Student: Which residue stands out at this site on the target, a MarR family transcriptional regulator from Clostridia?

Tutor: A phenylalanine at the end of a target helix, which both contacting helices of our 74-residue minibinder lean against. All structures and outcomes here are computed, not measured.

Student: The target sequence is: MEYKIQKLYDQVNQAIIRCRGVYSMWAKNNNVSYNRMLVLYTIREFGFCTQKQICDSYLLPRQTVNHVISEMKKDGILVVDPEKSTGKEKALVLTPEGERYSEKLLYSLSRMEERAAKRLGEDKIRRMTELFMEYDQILEEALEETDDEE

The starting binder, our first template, is: MSELIKKLKEAAAEFYETISELSKEEARKEARKVHQLYFEAKNEYGDDDDKETQKIIRFALRVLLYYLFFYSRQ

A model of the two together, with the target as the first chain:
């Protein structure tokens, strides 16, 4: 890898780390774990989630996700919906208290993101998302490749 | 290839191609449809060693994440 390309690659990775860190600071300021926020957001958009879906969507360790879900159940904001569940997979939905809690937190998050989006512009955000989705796919494929495949 | 995996591929591809044309409510409805198919496919074929099947399941997940991170945020 040429030195110039390596420096650009390092800069992209530093920016990713910094951006993730900003969301972690938001979570700390709102007394929520970042991973709890991910669960809430996923359920808001899809109506339910499973532990496995959260692990796969965000590449989080099973033990980490299990801990977050257990805490959310203990706090009365998350429950299993047996009608949506299958054999091995528990479908997780919000309780009515969980819905009110989620709405308040996700509104705060959306306000921060809207302020940033207004300054950056929706067109740049769309292009950034498309580039990161392409990058994610290429990087995952590179991870899965071995010398034997060549 | 199973009928479920074919349905998932078709639904995810169609959603990816049309997402910018859908209203917010329509996009969420289609996202939930793809999400349900993904959930069923993962449950039934998540451990299947067929590479094409796993490629389709992964594609569907990427489409759902594209919706989740890009489109639902506006």
């Amino acid at each position: 890898m040429e030195y110039k390309i390596q420096k650009l690659y390092d800069q992209v990775n530093q920016a990713i780390i910094r951006c993730r860190g900003v969301y972690s600071m938001w979570a700390k300021n709102n007394n929520v774990s970042y991973n709890r926020m991910l669960v809430l957001y996923t359920i808001r958009e899809f109506g339910f989630c499973t532990q496995k879906q959260i692990c796969d969507s965000y590449l989080l360790p099973r033990q980490t996700v299990n801990h977050v879900i257990s805490e959310m159940k203990k706090d009365g904001i998350l429950v299993v919906d047996p009608e949506k569940s299958t054999g091995k997979e528990k479908a997780l939905v919000l309780t009515p208290e969980g819905e009110r809690y989620s709405e308040k937190l996700l509104y705060s998050l959306s306000r921060m993101e809207e302020r940033a989006a207004k300054r950056l512009g929706e067109d740049k955000i769309r292009r950034m998302t498309e580039l990161f989705m392409e990058y994610d796919q290429i990087l995952e494929e590179a991870l899965e490749e071995t010398d034997d495949e060549e | 290839m199973s009928e479920l995996i074919k349905k998932l591929k078709e639904a995810a591809a169609e959603f990816y191609e049309t997402i910018s044309e859908l209203s917010k409510e329509e996009a969420r409805k289609e996202a939930r449809k793809v999400h349900q198919l993904y959930f069923e496919a993962k449950n039934e074929y998540g451990d299947d060693d067929d590479k094409e099947t796993q490629k389709i399941i992964r594609f569907a997940l990427r489409v759902l994440l594209y919706y989740l991170f890009f489109y639902s945020r506006q």

How would you tag the H35Q/Q36E/L61F/F70Y variant: better, worse or tie?

Tutor: Better, by prediction, so it becomes the template. On binder helix 2, Gln35 keeps histidine's hydrogen bond to target Gln53 and adds one to the backbone of Phe48, while Glu36 gains a salt bridge to target Lys84. On helix 3, Phe61 rests on target Asp56, as leucine did. Tyr70 extends its packing from target Thr129 to Phe132 and Met133, and hydrogen-bonds to the Phe132 backbone. This variant alone cannot apportion the credit.

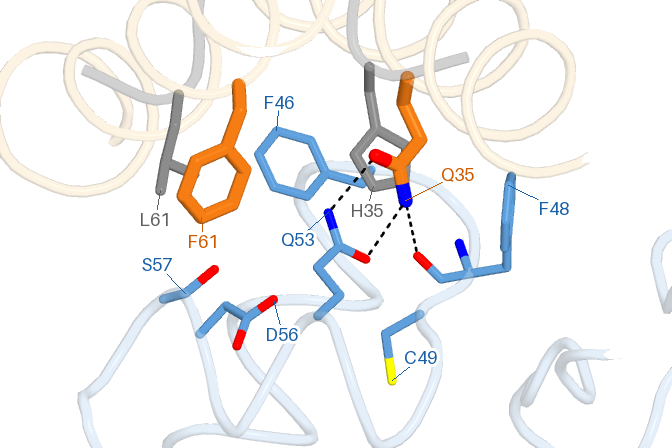
H35Q and L61F near target Phe46, Phe48, Gln53 and Asp56, with old side chains gray, new ones orange and target residues blue. The close-ups each come from a single predicted structure, whose polar contacts are dashed; the text follows the consensus of the predictions, so the two can differ.

Student: Is R28H/R62S better, worse or the same as the template?

Tutor: Far worse, with no reliable binding pose predicted. In the template, Arg28 on helix 2 forms a salt bridge with target Glu45, and Arg62 on helix 3 with target Glu140. Histidine and serine are shorter and largely uncharged, so losing either pairing could be responsible.

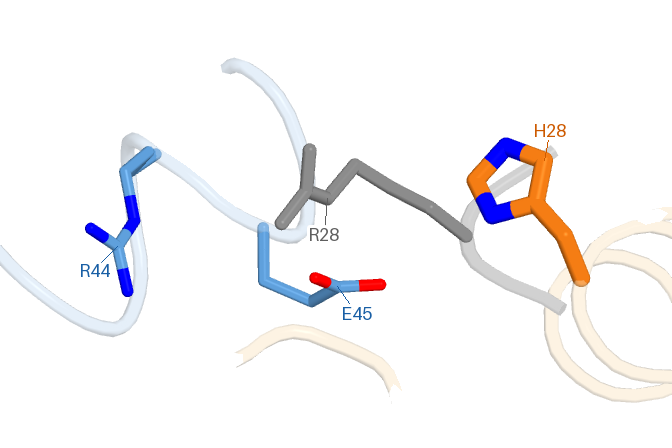
R28H beside target Arg44 and Glu45.

Student: What is the net effect on binding of F61L?

Tutor: A large predicted loss. The binder's ring lay against target Asp56, whereas leucine only grazes Ser57. Binder Glu36 also loses its salt bridge, and Tyr70 its backbone hydrogen bond. I infer that the broad ring helps seat the whole binder, and that it contributed to the earlier gain.

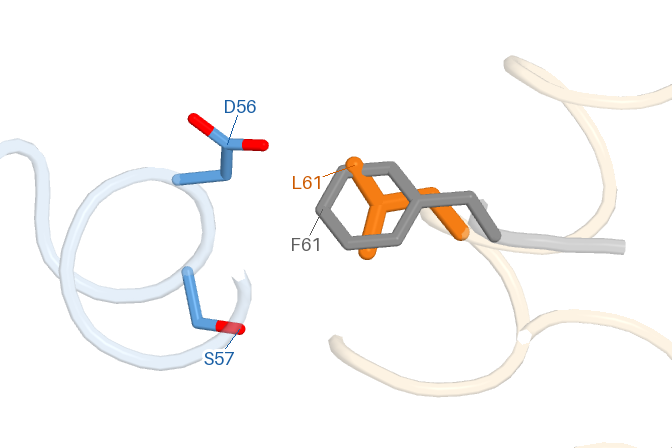
F61L beside target Asp56 and Ser57.

Student: Does Q35N/L65I leave affinity intact?

Tutor: Yes, predicted affinity is about the same, and the template stays. Binder Asn35 retains target Phe46 and Gln53, but the shorter amide loses Phe48, backbone hydrogen bond included. On helix 3, Ile65 sits against target Ser57 just as leucine did. That hydrogen bond seems dispensable here, unless the two substitutions offset each other.

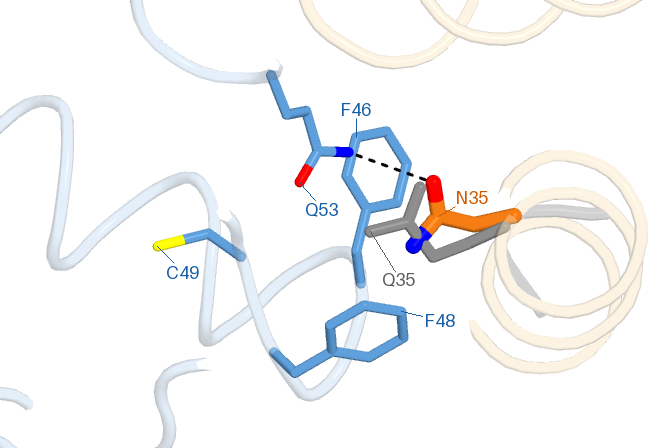
Q35N among target Phe46, Phe48 and Gln53.

Student: Would F39V/N43Y/F61M/L65K be a step backward?

Tutor: Yes, predicted binding worsens. On helix 2, the smaller Val39 keeps target Phe48 and Thr50 but gives up Thr86 and Glu89. Tyr43 touches target Thr86 and Gly87 without asparagine's hydrogen bond to Thr86, and Met61 finds no lasting contact. Binder Lys65 trades Ser57 for salt bridges with target Asp136 and Glu140, apparently too little to compensate.

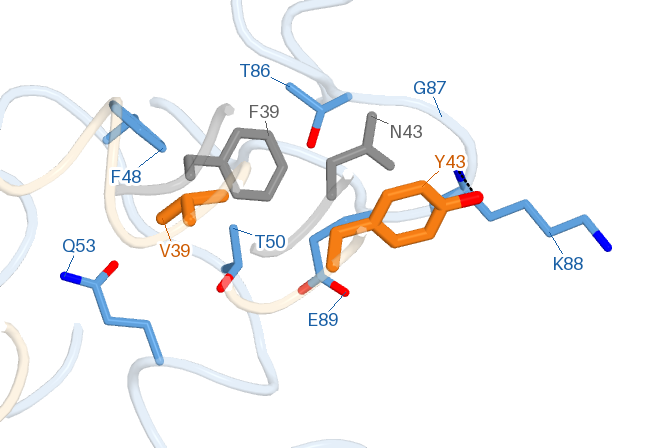
F39V and N43Y near target Phe48, Thr50, Thr86, Gly87 and Glu89.

Student: Where does N43Q belong: stronger binder, weaker binder or no change?

Tutor: Stronger binder, as predicted, and the new template. Asparagine hydrogen-bonded to Thr86 in a target loop. Glutamine, one carbon longer, instead lies against Gly87 and bonds to the backbone of Lys88 and Glu89. Binder Phe39 also shifts from target Thr86 toward Lys84 and Ala91. The extra reach probably lets the amide grip the loop's main chain.

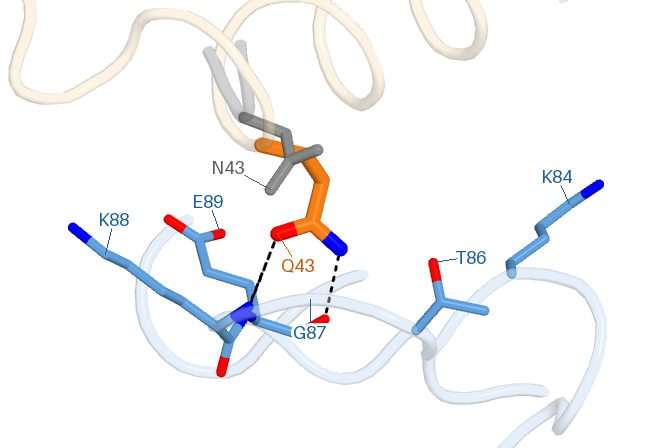
N43Q beside the target loop carrying Thr86, Gly87, Lys88 and Glu89.

Student: Better, worse or tie for R28Y/F39Y/Y66H/Y71I?

Tutor: Far worse in the prediction, which yields no dependable pose. Tyr28 cannot keep the salt bridge to target Glu45, and Tyr39 adds a hydroxyl to a ring already nestled among target Phe48, Thr50 and Ala91. Binder Tyr66 and Tyr71 on helix 3 only brushed target Met133, so I suspect the first two substitutions more, though none is isolated.

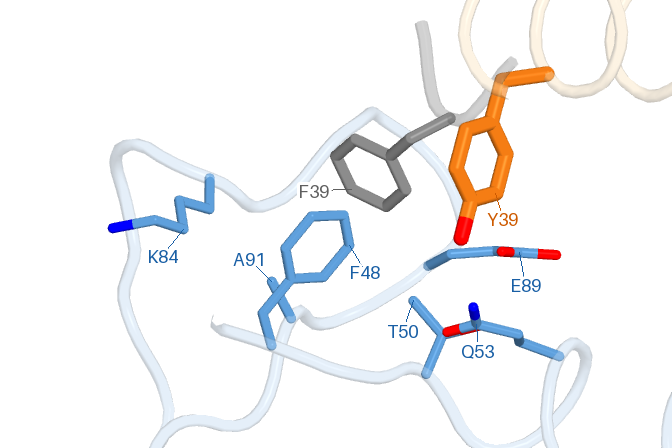
F39Y among target Phe48, Thr50, Lys84, Glu89 and Ala91.

Student: How does R28G/L65Q/L68Y/Y70N compare with the template?

Tutor: It is predicted to be much worse, without a trustworthy pose. Gly28 removes the charged side chain and may loosen helix 2, while Gln65 makes a nonpolar contact polar. On helix 3, Leu68 fitted against target Tyr41, Glu45 and Phe46, where tyrosine may be too bulky. Asn70 lacks the ring that covered target Phe132 and Met133.

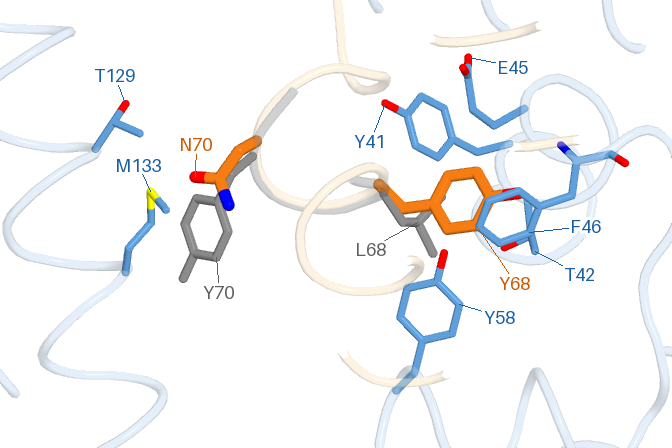
L68Y and Y70N, overlaid on the template's pose, near target Tyr41, Phe46, Thr129 and Met133.

Student: What is the net effect of R28K/L65T/L68M/R73G?

Tutor: A large loss in predicted binding, with no settled pose. Lys28 stays positive but lacks arginine's broad, hydrogen-bonding tip. Thr65 is smaller than leucine and Met68 more flexible. Gly73, in the binder's tail, removes a hydrogen bond to target Tyr41 and a salt bridge to Glu113. With so much changed, we cannot say whether lysine alone would serve.

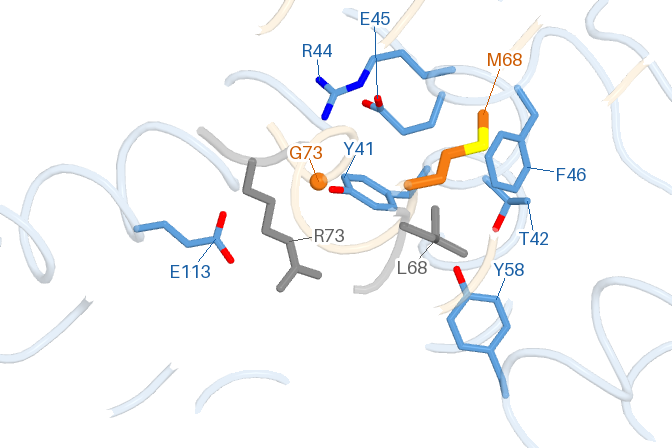
L68M and R73G, overlaid on the template's pose, near target Tyr41, Phe46 and Glu113.

Student: Is affinity preserved with R28E/Q35E/K42E/F61L?

Tutor: No, predicted affinity drops sharply and no convincing pose emerges. Binder Glu28 would face target Glu45 with the same charge, and Glu35 cannot donate hydrogen bonds as glutamine can. Lys42 on helix 2 made only glancing contact with target Lys52 and Glu89. F61L was very costly alone, so the glutamates need not explain the result.

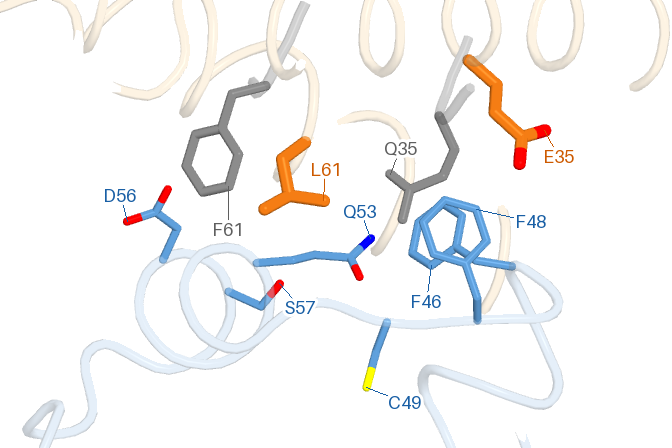
F61L and Q35E near target Phe46, Phe48, Gln53 and Asp56.

Student: Would Q35H/Q43N set the binder back?

Tutor: Yes, modelled binding worsens. Both substitutions restore starting residues. Binder His35 still bonds to target Gln53 but not to the Phe48 backbone. Asn43 returns to target Thr86 and loses the Glu89 backbone, while binder Phe39 leaves Lys84 and Ala91. Undoing the gain at position 43 may be explanation enough.

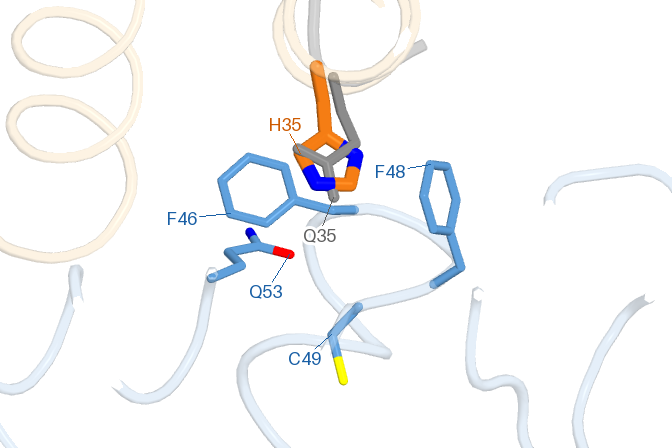
Q35H among target Phe46, Phe48 and Gln53.

Student: Which bin for A27R/Y66L: stronger, weaker or no change?

Tutor: A stronger binder in the prediction, so it becomes the template. Neither alanine nor arginine at position 27 on helix 2 holds a steady target contact, and Leu66 skims target Met133 as tyrosine did. Elsewhere, binder Arg32 regains a hydrogen bond to the backbone of target Glu45, and small packing contacts come and go. The contacts do not really explain this gain.

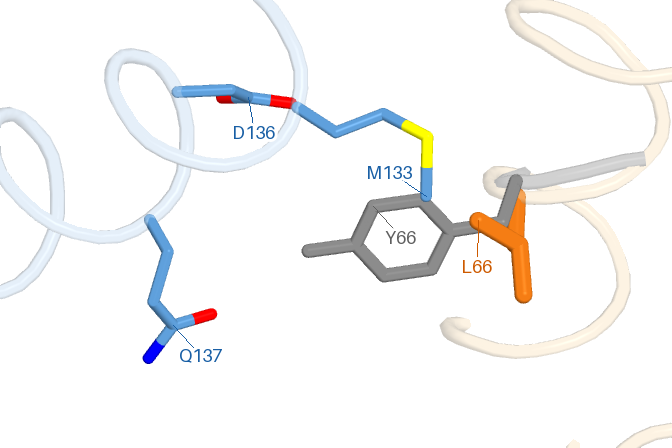
Y66L near target Met133, Asp136 and Gln137.

Student: What tag does L64I get?

Tutor: Worse, and by a wide predicted margin. On helix 3, isoleucine touches target Phe46 as leucine did, but binder Ala31 loses contact with that ring, and Gln35 loses its bond to the Phe48 backbone. Isoleucine branches closer to the main chain, which may disturb how both helices fit around Phe46.

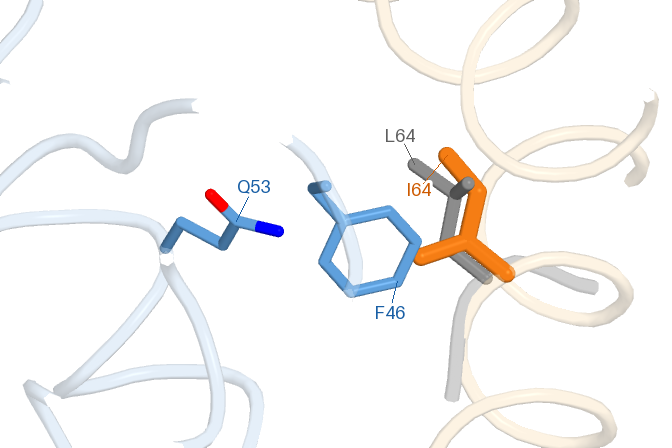
L64I beside target Phe46 and Gln53.

Student: Is E36Q/F39H/R62F/L66I better, worse or the same?

Tutor: Far worse, with no credible pose computed. Binder Gln36 gives up the charge that paired with target Lys84, and Phe62 the charge that paired with Glu140. His39 puts a smaller, polar ring against target Phe48 and Ala91, while Ile66 alters a marginal contact with Met133. The blame cannot be divided.

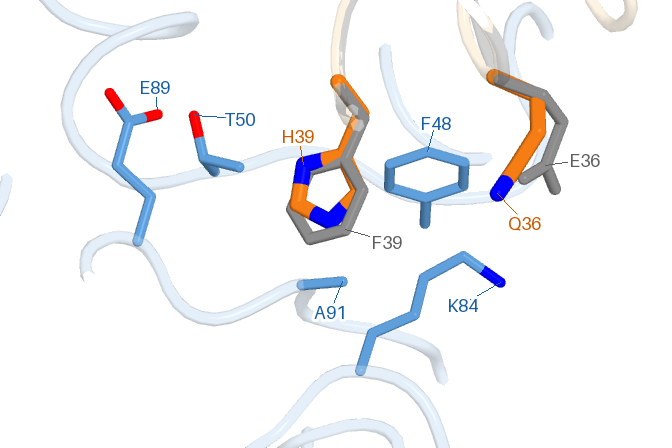
F39H and E36Q, overlaid on the template's pose, near target Phe48, Thr50, Lys84 and Ala91.

Student: What does Q43E do to binding overall?

Tutor: It brings a large predicted loss. Binder Glu43 keeps a hydrogen bond to the backbone of target Lys88 and gains one to Thr86, but loses the Glu89 backbone. Binder Glu36 also loses target Lys84, though Lys42 gains a salt bridge to Glu89. Glutamate has glutamine's length, so the likely trouble is its missing hydrogen-bond donor, or its charge near Glu89.

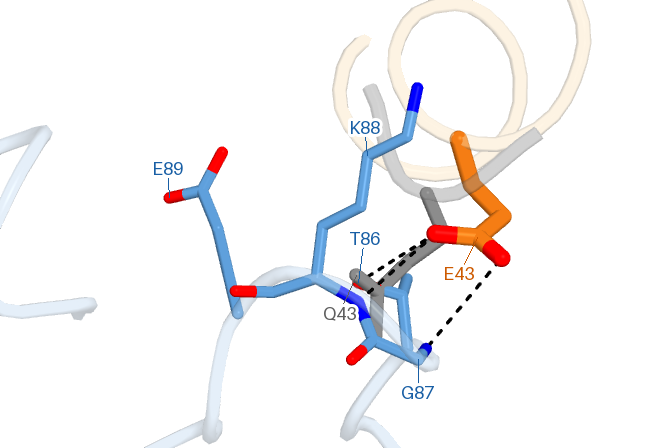
Q43E beside target Thr86, Gly87, Lys88 and Glu89.

Student: Does affinity survive R32M/F61E/L68Q/Y70R?

Tutor: No, predicted affinity falls steeply, leaving no reliable pose. On helix 2, Met32 cannot make arginine's hydrogen bonds to the backbone of target Arg44 and Glu45. Binder Glu61 would bring negative charge against target Asp56, Gln68 puts an amide among target aromatics, and Arg70 removes the ring from Phe132 and Met133. Any of these could matter.

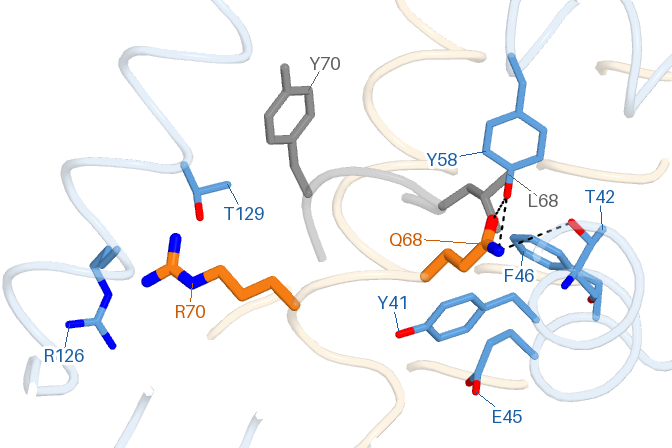
L68Q and Y70R near target Tyr41, Phe46, Tyr58, Arg126 and Thr129.

Student: Which design comes out best?

Tutor: The template carrying A27R, H35Q, Q36E, N43Q, L61F, Y66L and F70Y. It is predicted to bind far better than the start, with a confidently modelled interface.

Its sequence is: MSELIKKLKEAAAEFYETISELSKEERRKEARKVQELYFEAKQEYGDDDDKETQKIIRFAFRVLLLYLFYYSRQ

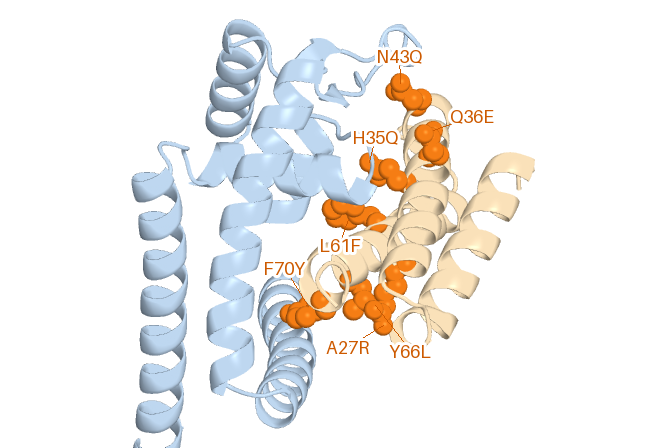
The final complex, with the target pale blue, the binder pale orange and side chains that differ from the start as orange spheres.

Student: So what does this target want from a binder?

Tutor: The predictions favor a close fit around target Phe46, supplied by binder Ala31, Arg32, Leu64, Tyr67 and Leu68. Single substitutions give the clearest preferences: leucine at binder position 64, phenylalanine at 61 against target Asp56, and glutamine at 43, long and neutral enough to bond with the target's loop backbone.

Less certain, because they changed only in groups, are the binder's rings at 39 and 70, Arg32's backbone bonds, and its salt bridges: Arg28 to target Glu45, Glu36 to Lys84, Arg62 to Glu140 and Arg73 to Glu113. There seems to be room for either amide at binder position 35, and for leucine or isoleucine at 65.

The predictions argue against isoleucine at 64, leucine at 61, and an acid or shorter amide at 43. Replacing binder Arg28 or Leu68 also looks risky, since every variant that did so lost its predicted pose, although always alongside other substitutions.